The target was a pyridoxamine 5'-phosphate oxidase putative domain-containing protein.

Target sequence: MDNTAAISYLSDRECFDRLAEQELGRLVTSVGGVLDIFPVNYTLDDDTIVFRTAEGSKLTELSINDEVLFEVDDYTATDAWSVVVRGRAHRLESSDEVRAADDLPLKPWIPTLKYNYVRITPDSVSGRDFRRGDEPDRYGIQQY

Starting minibinder sequence: MRELTEEEWREIDRLADRLLERYGPKGVRIYYEDPDAAERFDPRDAIRALILAKVMLTPGDFREKLAEFERRFAS

Backbone model:
């Protein structure tokens, strides 16, 4: 295959390897046909996804419908990949769960907000990887 | 059902591009709890993730779901 937009599908292990390399993802919730999207800083804990969130509409939506989509991607001029996780989200409630989550390597949190830990347990994971051809306009030539 | 075909991926990408071009990020709701996360948020990626969620989290035919998404996004 030449270097134009060829798509390869990732194995489950490759998907989790890619998730482990990133710290920012997009959580999508669905309630009554209304979709909401939340950028979250996350980490993997084994093969689950953990993030912190403040109280608010995000937790309310998850209590109504725990089925979520979580997506992470990365793009360069020549390569791109995307991993999509479909799974179920739940708030960590026991003191043992919260204490274990406190040890996870999550990005610093805003200290003035109350927060909760949320864990996404994947039901399925799928990913694609592709090479993009040369795209000079992406880095449009200027005096940099 | 679970794995989208190459054609379906292209249809999703084309729809996201078209919606962003025509309407901007209308219909995207963004909750900023972390300034670093919010600054990395790309409206095109957001629209694509919403389309994926419509396809993967709601029942129905793929083309019907794309059509429904487009109608709601435009309204």
């Amino acid at each position: 295959m030449d270097n134009t937009a060829a798509i390869s599908y990732l194995s489950d292990r490759e998907c989790f390897d890619r998730l482990a390399e990133q710290e920012l993802g997009r959580l999508v919730t669905s309630v009554g046909g209304v979709l909401d999207i939340f950028p979250v800083n996350y980490t993997l804990d084994d093969d689950t996804i953990v993030f912190r969130t403040a109280e608010g509409s995000k937790l309310t939506e998850l209590s109504i419908n725990d089925e979520v989509l979580f997506e992470v991607d990365d793009y360069t001029a020549t390569d791109a990949w995307s991993v999509v996780v479909r799974g179920r989200a739940h708030r960590l409630e026991s003191s043992d769960e919260v204490r274990a989550a406190d040890d996870l390597p999550l990005k610093p949190w805003i200290p003035t907000l109350k927060y909760n830990y949320v864990r996404i347990t994947p039901d399925s994971v799928s990913g694609r990887d592709f090479r993009r051809g040369d795209e000079p306009d992406r880095y449009g030539i200027q005096q940099y | 059902m679970r794995e989208l075909t190459e054609e379906e991926w292209r249809e999703i990408d084309r729809l996201a591009d078209r919606l962003l071009e025509r309407y901007g990020p209308k219909g995207v709701r963004i909750y900023y709890e972390d300034p670093d996360a919010a600054e990395r948020f790309d409206p095109r990626d957001a629209i694509r993730a919403l389309i994926l969620a419509k396809v993967m989290l709601t029942p129905g035919d793929f083309r019907e779901k794309l059509a429904e998404f487009e109608r709601r996004f435009a309204s």

Every structure and every effect on binding described here came from computational prediction, and none was measured.

## Candidate 1: E33K+A37L+A49R

The binder's Glu33, in a loop, formed a salt bridge with target Lys58 and hydrogen bonds with Thr53 and the Ala54 backbone. Its Ala37, in helix 2, rested on target Pro39, while Ala49 in helix 3 grazed target Arg26, Val28, Ile37 and Leu69.

Together, these substitutions were expected to lower affinity sharply. The variant could not be placed reliably on the target. Reversing a charge beside a lysine and crowding two small sites were both plausible causes.

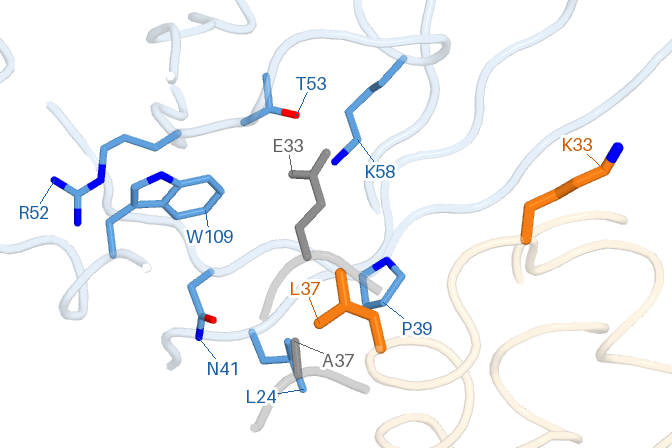
E33K+A37L is overlaid on the parent's pose near target Pro39, Thr53 and Lys58, with old side chains gray, new ones orange and target residues blue. These views use one predicted model apiece and draw its polar contacts as dashes; the text follows the consensus of the predictions, so the two can differ.

## Candidate 2: L50N+L52M

In the binder's helix 3, Leu50 lay against target Leu35 and Ile37, and Leu52 brushed target Leu69 and Val84.

Compared with the parent sequence, the variant's predicted binding was worse. No dependable complex emerged, but polar asparagine probably suited the hydrophobic patch less well than leucine.

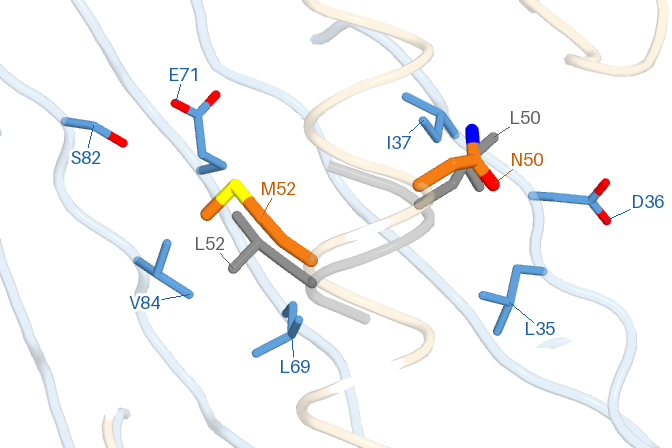
L50N+L52M is shown with target Leu35, Ile37, Leu69 and Val84.

## Candidate 3: Y31V+R40K

The binder's loop residue Tyr31 leaned on target Asp36 and Phe38. Its Arg40, in helix 2, paired with target Glu23, touched Leu24 and sat near the like charge of Lys107.

With both substitutions made, binding was predicted to be comparable, and the parent sequence was kept. Val31 still touched target Phe38 and gained a backbone-to-backbone hydrogen bond with Ile37, while Lys40 retained only target Leu24. Gains and losses may have cancelled.

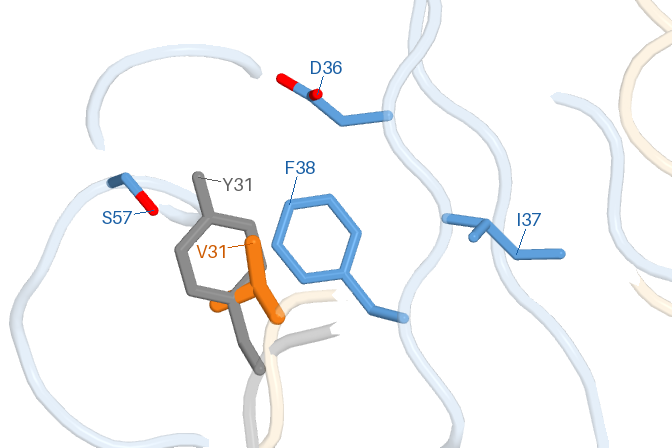
Y31V is shown with target Asp36, Ile37 and Phe38.

## Candidate 4: W9E+A46M+A53V

Trp9 in the binder's helix 1 lay against target Arg128. In helix 3, Ala46 skimmed target Ile37, and Ala53 nestled among target Val28, Leu35 and Leu69.

Under these substitutions, modelled binding was far worse, with no reliable placement. The space around binder Ala53 may have been too tight for valine, although either accompanying change could also have been responsible.

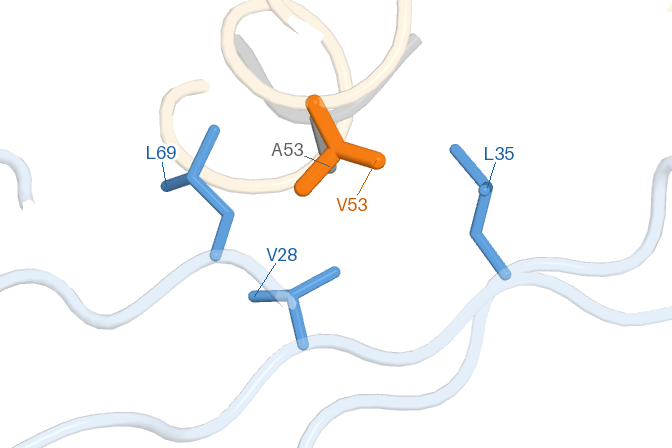
A53V is shown with target Val28, Leu35 and Leu69.

## Candidate 5: E3N+Y31K

Glu3, in the binder's opening loop, touched target Tyr9, and binder Tyr31 lay on target Asp36 and Phe38.

This variant was predicted to bind far more strongly and became the parent sequence. Lys31 kept both contacts, formed a salt bridge with target Asp36 and made the backbone hydrogen bond with Ile37. Asn3 had no steady partner. Elsewhere, binder Glu33 gained contacts around target Ser57, while salt bridges to target Glu23 and Lys107 disappeared.

Valine at position 31 had made the same backbone bond without a net gain, so the new charge pair was an attractive explanation. Neither substitution was tested alone, however.

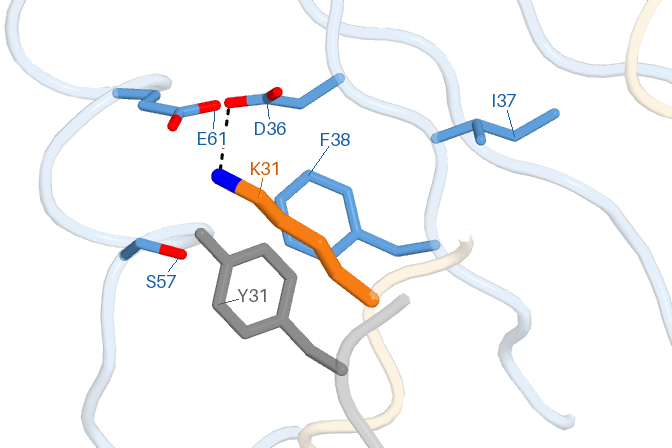
Y31K is shown with target Asp36, Ile37, Phe38 and Glu61.

## Candidate 6: E6Y+D34L+A38Y

The binder's loop residue Asp34 paired with target Lys58, touched Trp109 and hydrogen-bonded to Thr53 and the Ala54 backbone. Its Glu6 (helix 1) grazed target Tyr9, and its Ala38 (helix 2) touched target Leu24.

The combination was expected to lower affinity. Both new tyrosines found partners, Tyr6 at target Ile7 and Tyr9, and Tyr38 at target Asn41, Lys107 and Pro108. Leu34, however, hardly reached target Ala54. Losing the aspartate's polar network probably outweighed the additions.

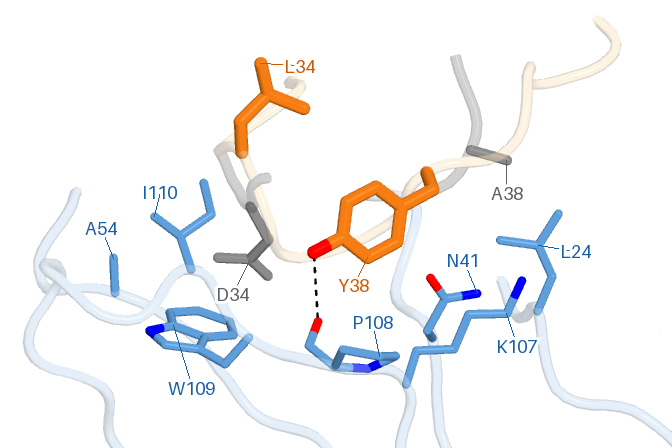
D34L+A38Y is shown with target Asn41, Ala54, Lys107 and Pro108.

## Candidate 7: E33F+L50R+L57K

Binder Glu33 now hydrogen-bonded to target Ser57 and paired with Lys58. In helix 3, Leu50 covered target Leu35 and Ile37, and Leu57 sat against target Glu67, Val68, Leu69 and Arg86.

Set against the parent sequence, predicted binding was far worse, and the complex was too uncertain to read. Removing a charge from a polar site while putting charges into two packing sites likely mismatched both kinds of surface.

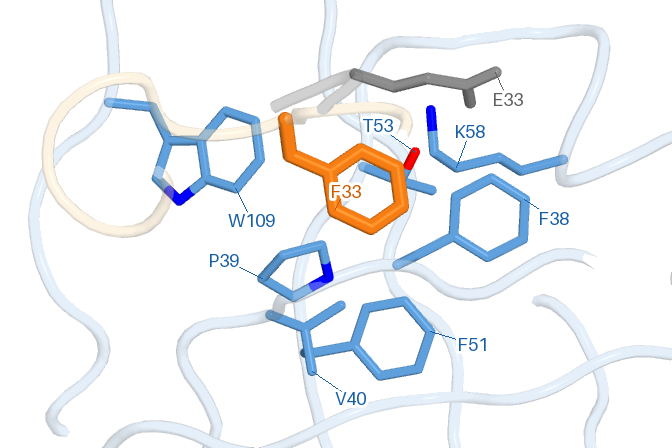
E33F is shown with target Phe38, Thr53, Lys58 and Trp109.

## Candidate 8: N3E+D45G

Binder Asn3 had no stable contact. Asp45, in helix 3, formed a salt bridge with target Arg138 but lay near the negative target Asp73.

With these substitutions made, binding was predicted to be poorer. The restored Glu3 found no steady partner, Gly45 only grazed target Arg26 and Asp73, and binder Glu33 lost contacts. Glycine may have cost both a salt bridge and helix stability, though the reversion at position 3 could have contributed.

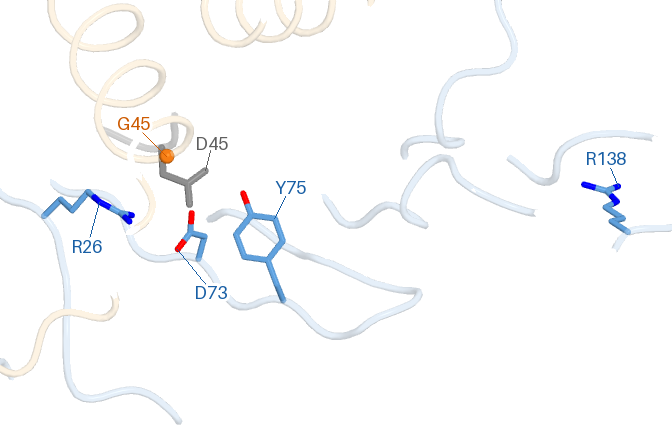
D45G is shown with target Arg26, Asp73 and Arg138.

## Candidate 9: L50I+L57P+R72K

Binder Leu50 rested on target Leu35 and Ile37, and binder Leu57 on the patch around target Leu69. Arg72, in helix 4, hydrogen-bonded to the backbone of target Gly33.

Under these changes, computed binding was far worse, and no trustworthy arrangement was found. Proline, which lacks the amide hydrogen used in helical hydrogen bonds, was the most obvious suspect, but its effect was not isolated.

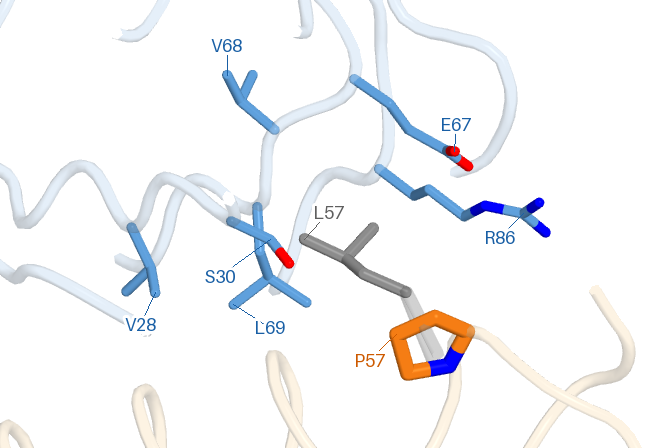
L57P is overlaid on the parent's pose near target Glu67, Val68, Leu69 and Arg86.

## Candidate 10: A46D+L50G

In helix 3, the binder's Ala46 lightly touched target Arg26 and Ile37, one turn from Leu50 on target Leu35 and Ile37.

The variant was predicted to bind far less strongly than the parent sequence. Asp46 gained a salt bridge with target Arg26, but Gly50 left the hydrophobic pair almost uncovered, and binder Glu33 lost contacts. The new charge pair apparently could not make up for the missing packing.

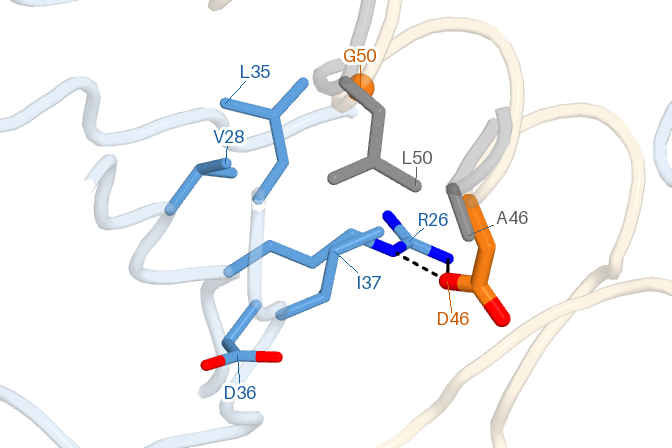
A46D+L50G is shown with target Arg26, Leu35 and Ile37.

## Candidate 11: D34I+A37S

Binder Asp34 held its network with target Thr53, Ala54 and Lys58. Binder Ala37 touched target Pro39 and hydrogen-bonded through its backbone to Asn41.

These substitutions were expected to reduce affinity greatly. Neither new residue kept a steady contact, the binder shifted, and its Lys31 lost the salt bridge with target Asp36. As in candidate 6, a hydrophobic residue at position 34 seemed a poor replacement for aspartate.

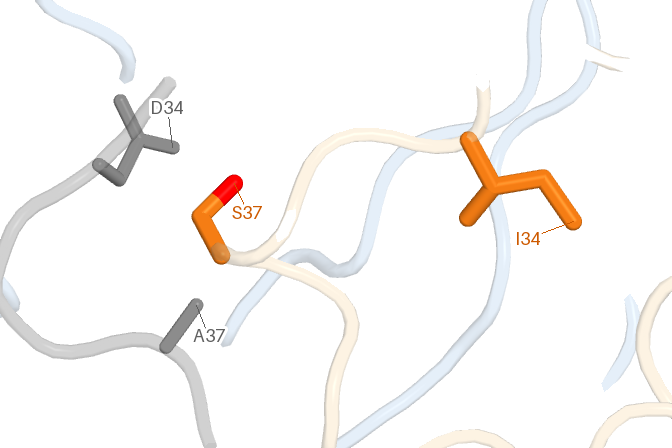
D34I+A37S is shown with the parent binder overlaid on the variant's pose and no target residues drawn.

## Candidate 12: W9L+E33D+L50Q

The binder's Trp9 contacted target Tyr9 and Arg128, its Glu33 engaged target Phe38 and Gly56 through Lys58, and its Leu50 covered target Leu35 and Ile37.

Relative to the parent sequence, modelled binding was judged far worse. Leu9 kept only target Arg128, and Asp33 only the salt bridge with target Lys58. Gln50 touched target Ile37 and hydrogen-bonded to the Leu35 backbone. Aspartate preserved the charge but was perhaps too short for glutamate's hydrogen bonds, and the other two changes probably weakened hydrophobic packing.

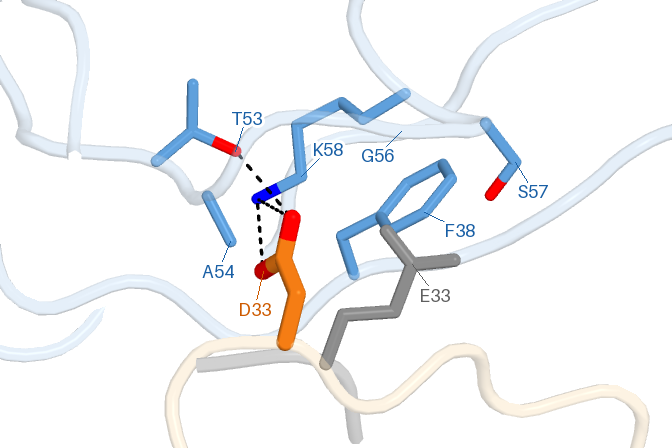
E33D is shown with target Phe38, Ser57 and Lys58.

## Candidate 13: W9Y+Y32S+F41M

Binder Trp9 lay against target Tyr9 and Arg128. In the binder's loops, Tyr32 touched target Pro39, and Phe41 sat among target Arg26, Ile37 and Pro39.

With all three made, binding was predicted to be better, and this became the parent sequence. Ser32 and Met41 kept their predecessors' partners, and binder Tyr9 kept target Arg128. Binder Glu33 traded contacts with target Phe38 and Gly56 for hydrogen bonds to Thr53 and the Ala54 backbone, while binder Asp13 lost its salt bridge to target Arg128. Smaller side chains may have let the loop settle, but the contacts did not clearly explain the gain.

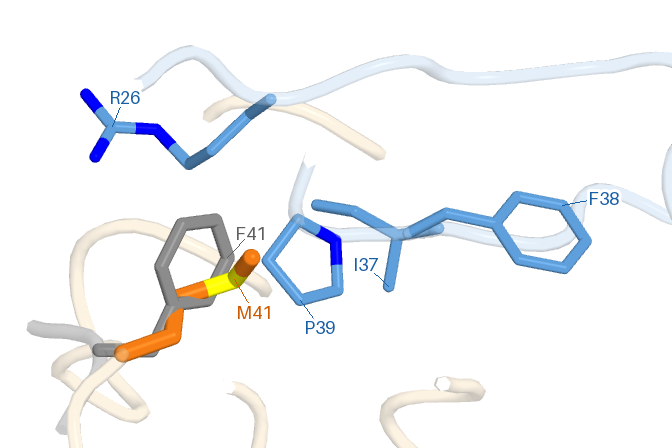
F41M is shown with target Arg26, Ile37 and Pro39.

## Candidate 14: M1K+N3W+M41D

The binder's Met1 grazed target Arg86 and Ser124, its Asn3 now touched target Tyr9, and its Met41 lay among target Arg26, Ile37 and Pro39.

Under these substitutions, predicted binding was far worse. The binder shifted, with Lys1 free and Trp3 on target Ser126. Asp41 formed a salt bridge with target Arg26 but gave up Ile37 and Pro39, suggesting that this site favored nonpolar bulk over charge.

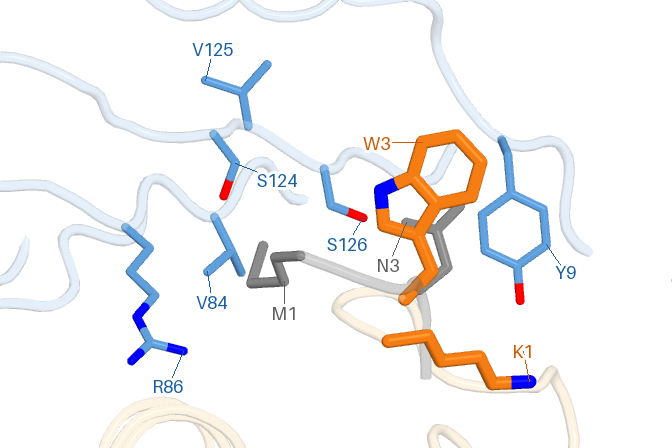
M1K+N3W is shown with target Tyr9, Arg86, Ser124 and Ser126.

## Candidate 15: K31R+D45Q+L52A

Binder Lys31 paired with target Asp36 and Glu61 and bonded to the Ile37 backbone. Binder Asp45 now paired with target Arg26, and binder Leu52 brushed target Leu69 and Val84.

The variant was computed to bind far more weakly than the parent sequence. Arg31 kept the salt bridges and reached target Ser57, but the backbone bond vanished, as did binder Glu33's bonds to target Thr53 and Ala54. Gln45 hydrogen-bonded to target Arg26 and Asp73, and Ala52 scarcely met target Leu69. Bulkier arginine may have displaced the loop, although the lost charge at position 45 could also have mattered.

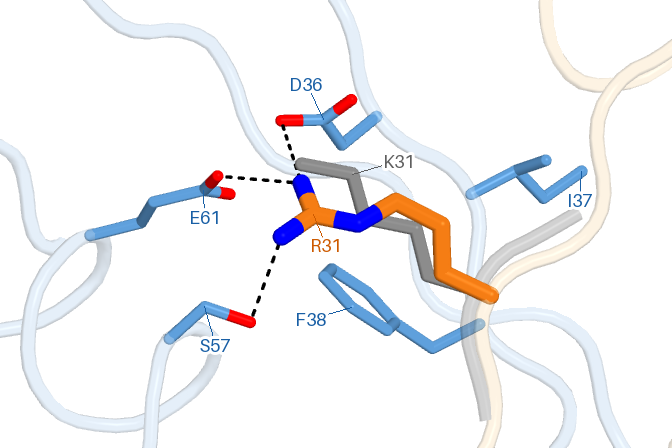
K31R is shown with target Asp36, Ile37, Ser57 and Glu61.

## Candidate 16: Y9L+M41T+K54W

The binder's Tyr9 rested on target Arg128, its Met41 on target Arg26, Ile37 and Pro39, and its Lys54, in helix 3, just reached target Leu35.

This set was expected to lower affinity substantially. Leu9 kept target Arg128 and Trp54 settled against target Leu35, but Thr41 touched only target Pro39. Binder Lys31 also lost target Glu61. Threonine was plausibly too short to fill methionine's site.

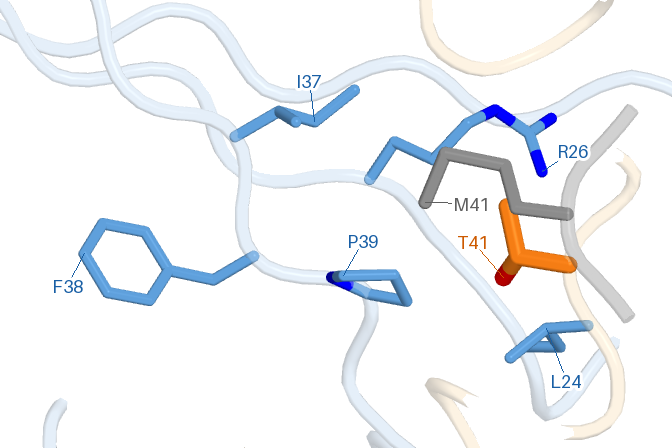
M41T is shown with target Arg26, Ile37 and Pro39.

## Candidate 17: L52W+M56R+L57V

Along the binder's helix 3, Leu52 skimmed target Leu69 and Val84, Met56 pressed on the same pair, and Leu57 met target Glu67 through Leu69 and Arg86.

Against the parent sequence, predicted binding was judged far worse. No reliable complex was obtained, but added bulk, a new charge and a shortened side chain probably spoiled this largely hydrophobic face.

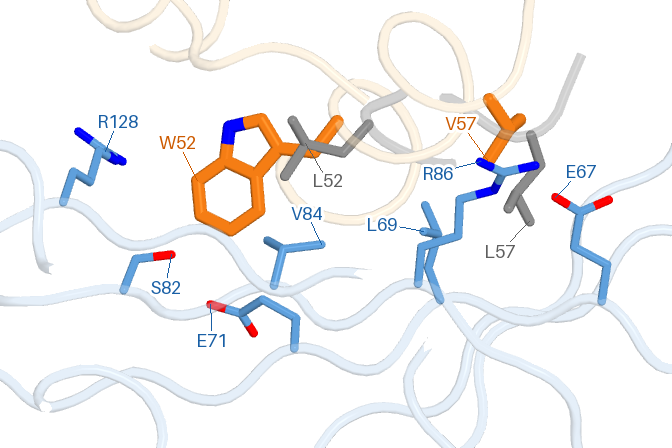
L52W+L57V is shown with target Glu67, Leu69, Val84 and Arg86.

## Candidate 18: N3T+Y9D

The binder's Asn3 touched target Tyr9, and the binder's own Tyr9 lay against target Arg128.

With both replaced, binding was predicted to be poorer. Thr3 had no steady contact, while Asp9 kept target Arg128 and added a salt bridge to it. Binder Arg48 lost its pairing with target Asp73. An aromatic ring may have served position 9 better than a complementary charge, though the two substitutions could not be separated.

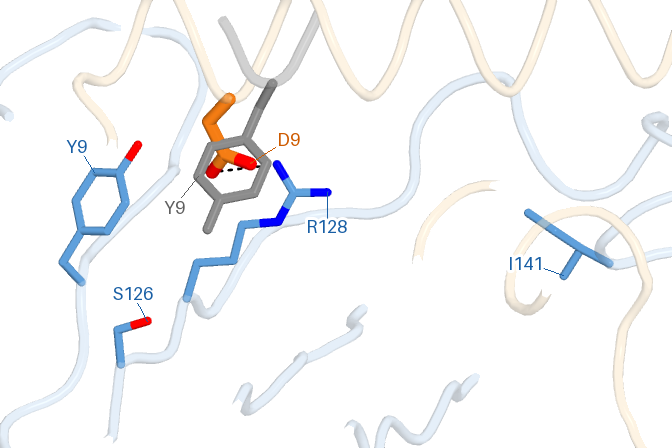
Y9D is shown with target Tyr9, Ser126 and Arg128.

## What the predictions favored

The best design was candidate 13, which carried E3N+W9Y+Y31K+Y32S+F41M. It was predicted to bind far better than the starting sequence, through a confidently modelled interface.

Final sequence: MRNLTEEEYREIDRLADRLLERYGPKGVRIKSEDPDAAERMDPRDAIRALILAKVMLTPGDFREKLAEFERRFAS

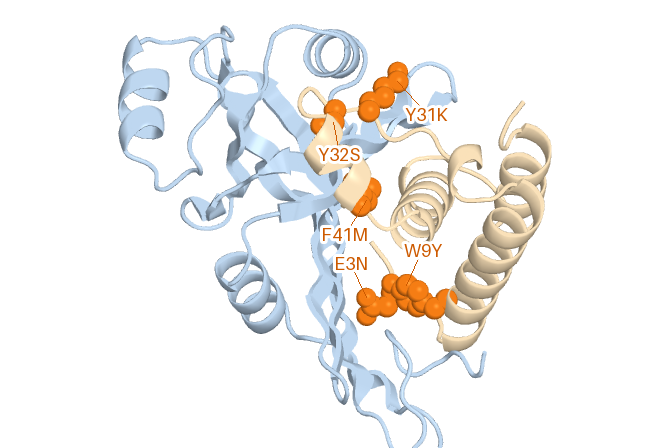
The final complex is shown with the target pale blue, the binder pale orange and side chains that differ from the start as orange spheres.

Because every candidate combined substitutions, preferences at single positions remained inferences. The predictions favored a hydrophobic face on the binder's helix 3, with Leu50, a small Ala53, Met56 and Leu57 covering the target strands around Val28, Leu35, Ile37, Leu69 and Val84. Binder position 41 suited a large nonpolar residue, methionine or phenylalanine, against target Arg26, Ile37 and Pro39. Position 9 suited an aromatic ring against target Arg128.

The favored polar contacts depended on reach as well as charge. Binder Lys31 paired with target Asp36 and Glu61 while bonding to the Ile37 backbone, and binder Glu33 reached target Thr53, Ala54 and Lys58. Designs that kept the binder's Asp34 and Asp45 also fared better.

The predictions argued against polar residues, glycine or proline on the helix 3 face, short polar residues at position 41, and hydrophobic replacements for the loop's acids. Even conservative changes such as K31R, E33D and L50I appeared only in candidates predicted to bind far worse, and a new salt bridge did not rescue designs that gave up hydrophobic packing.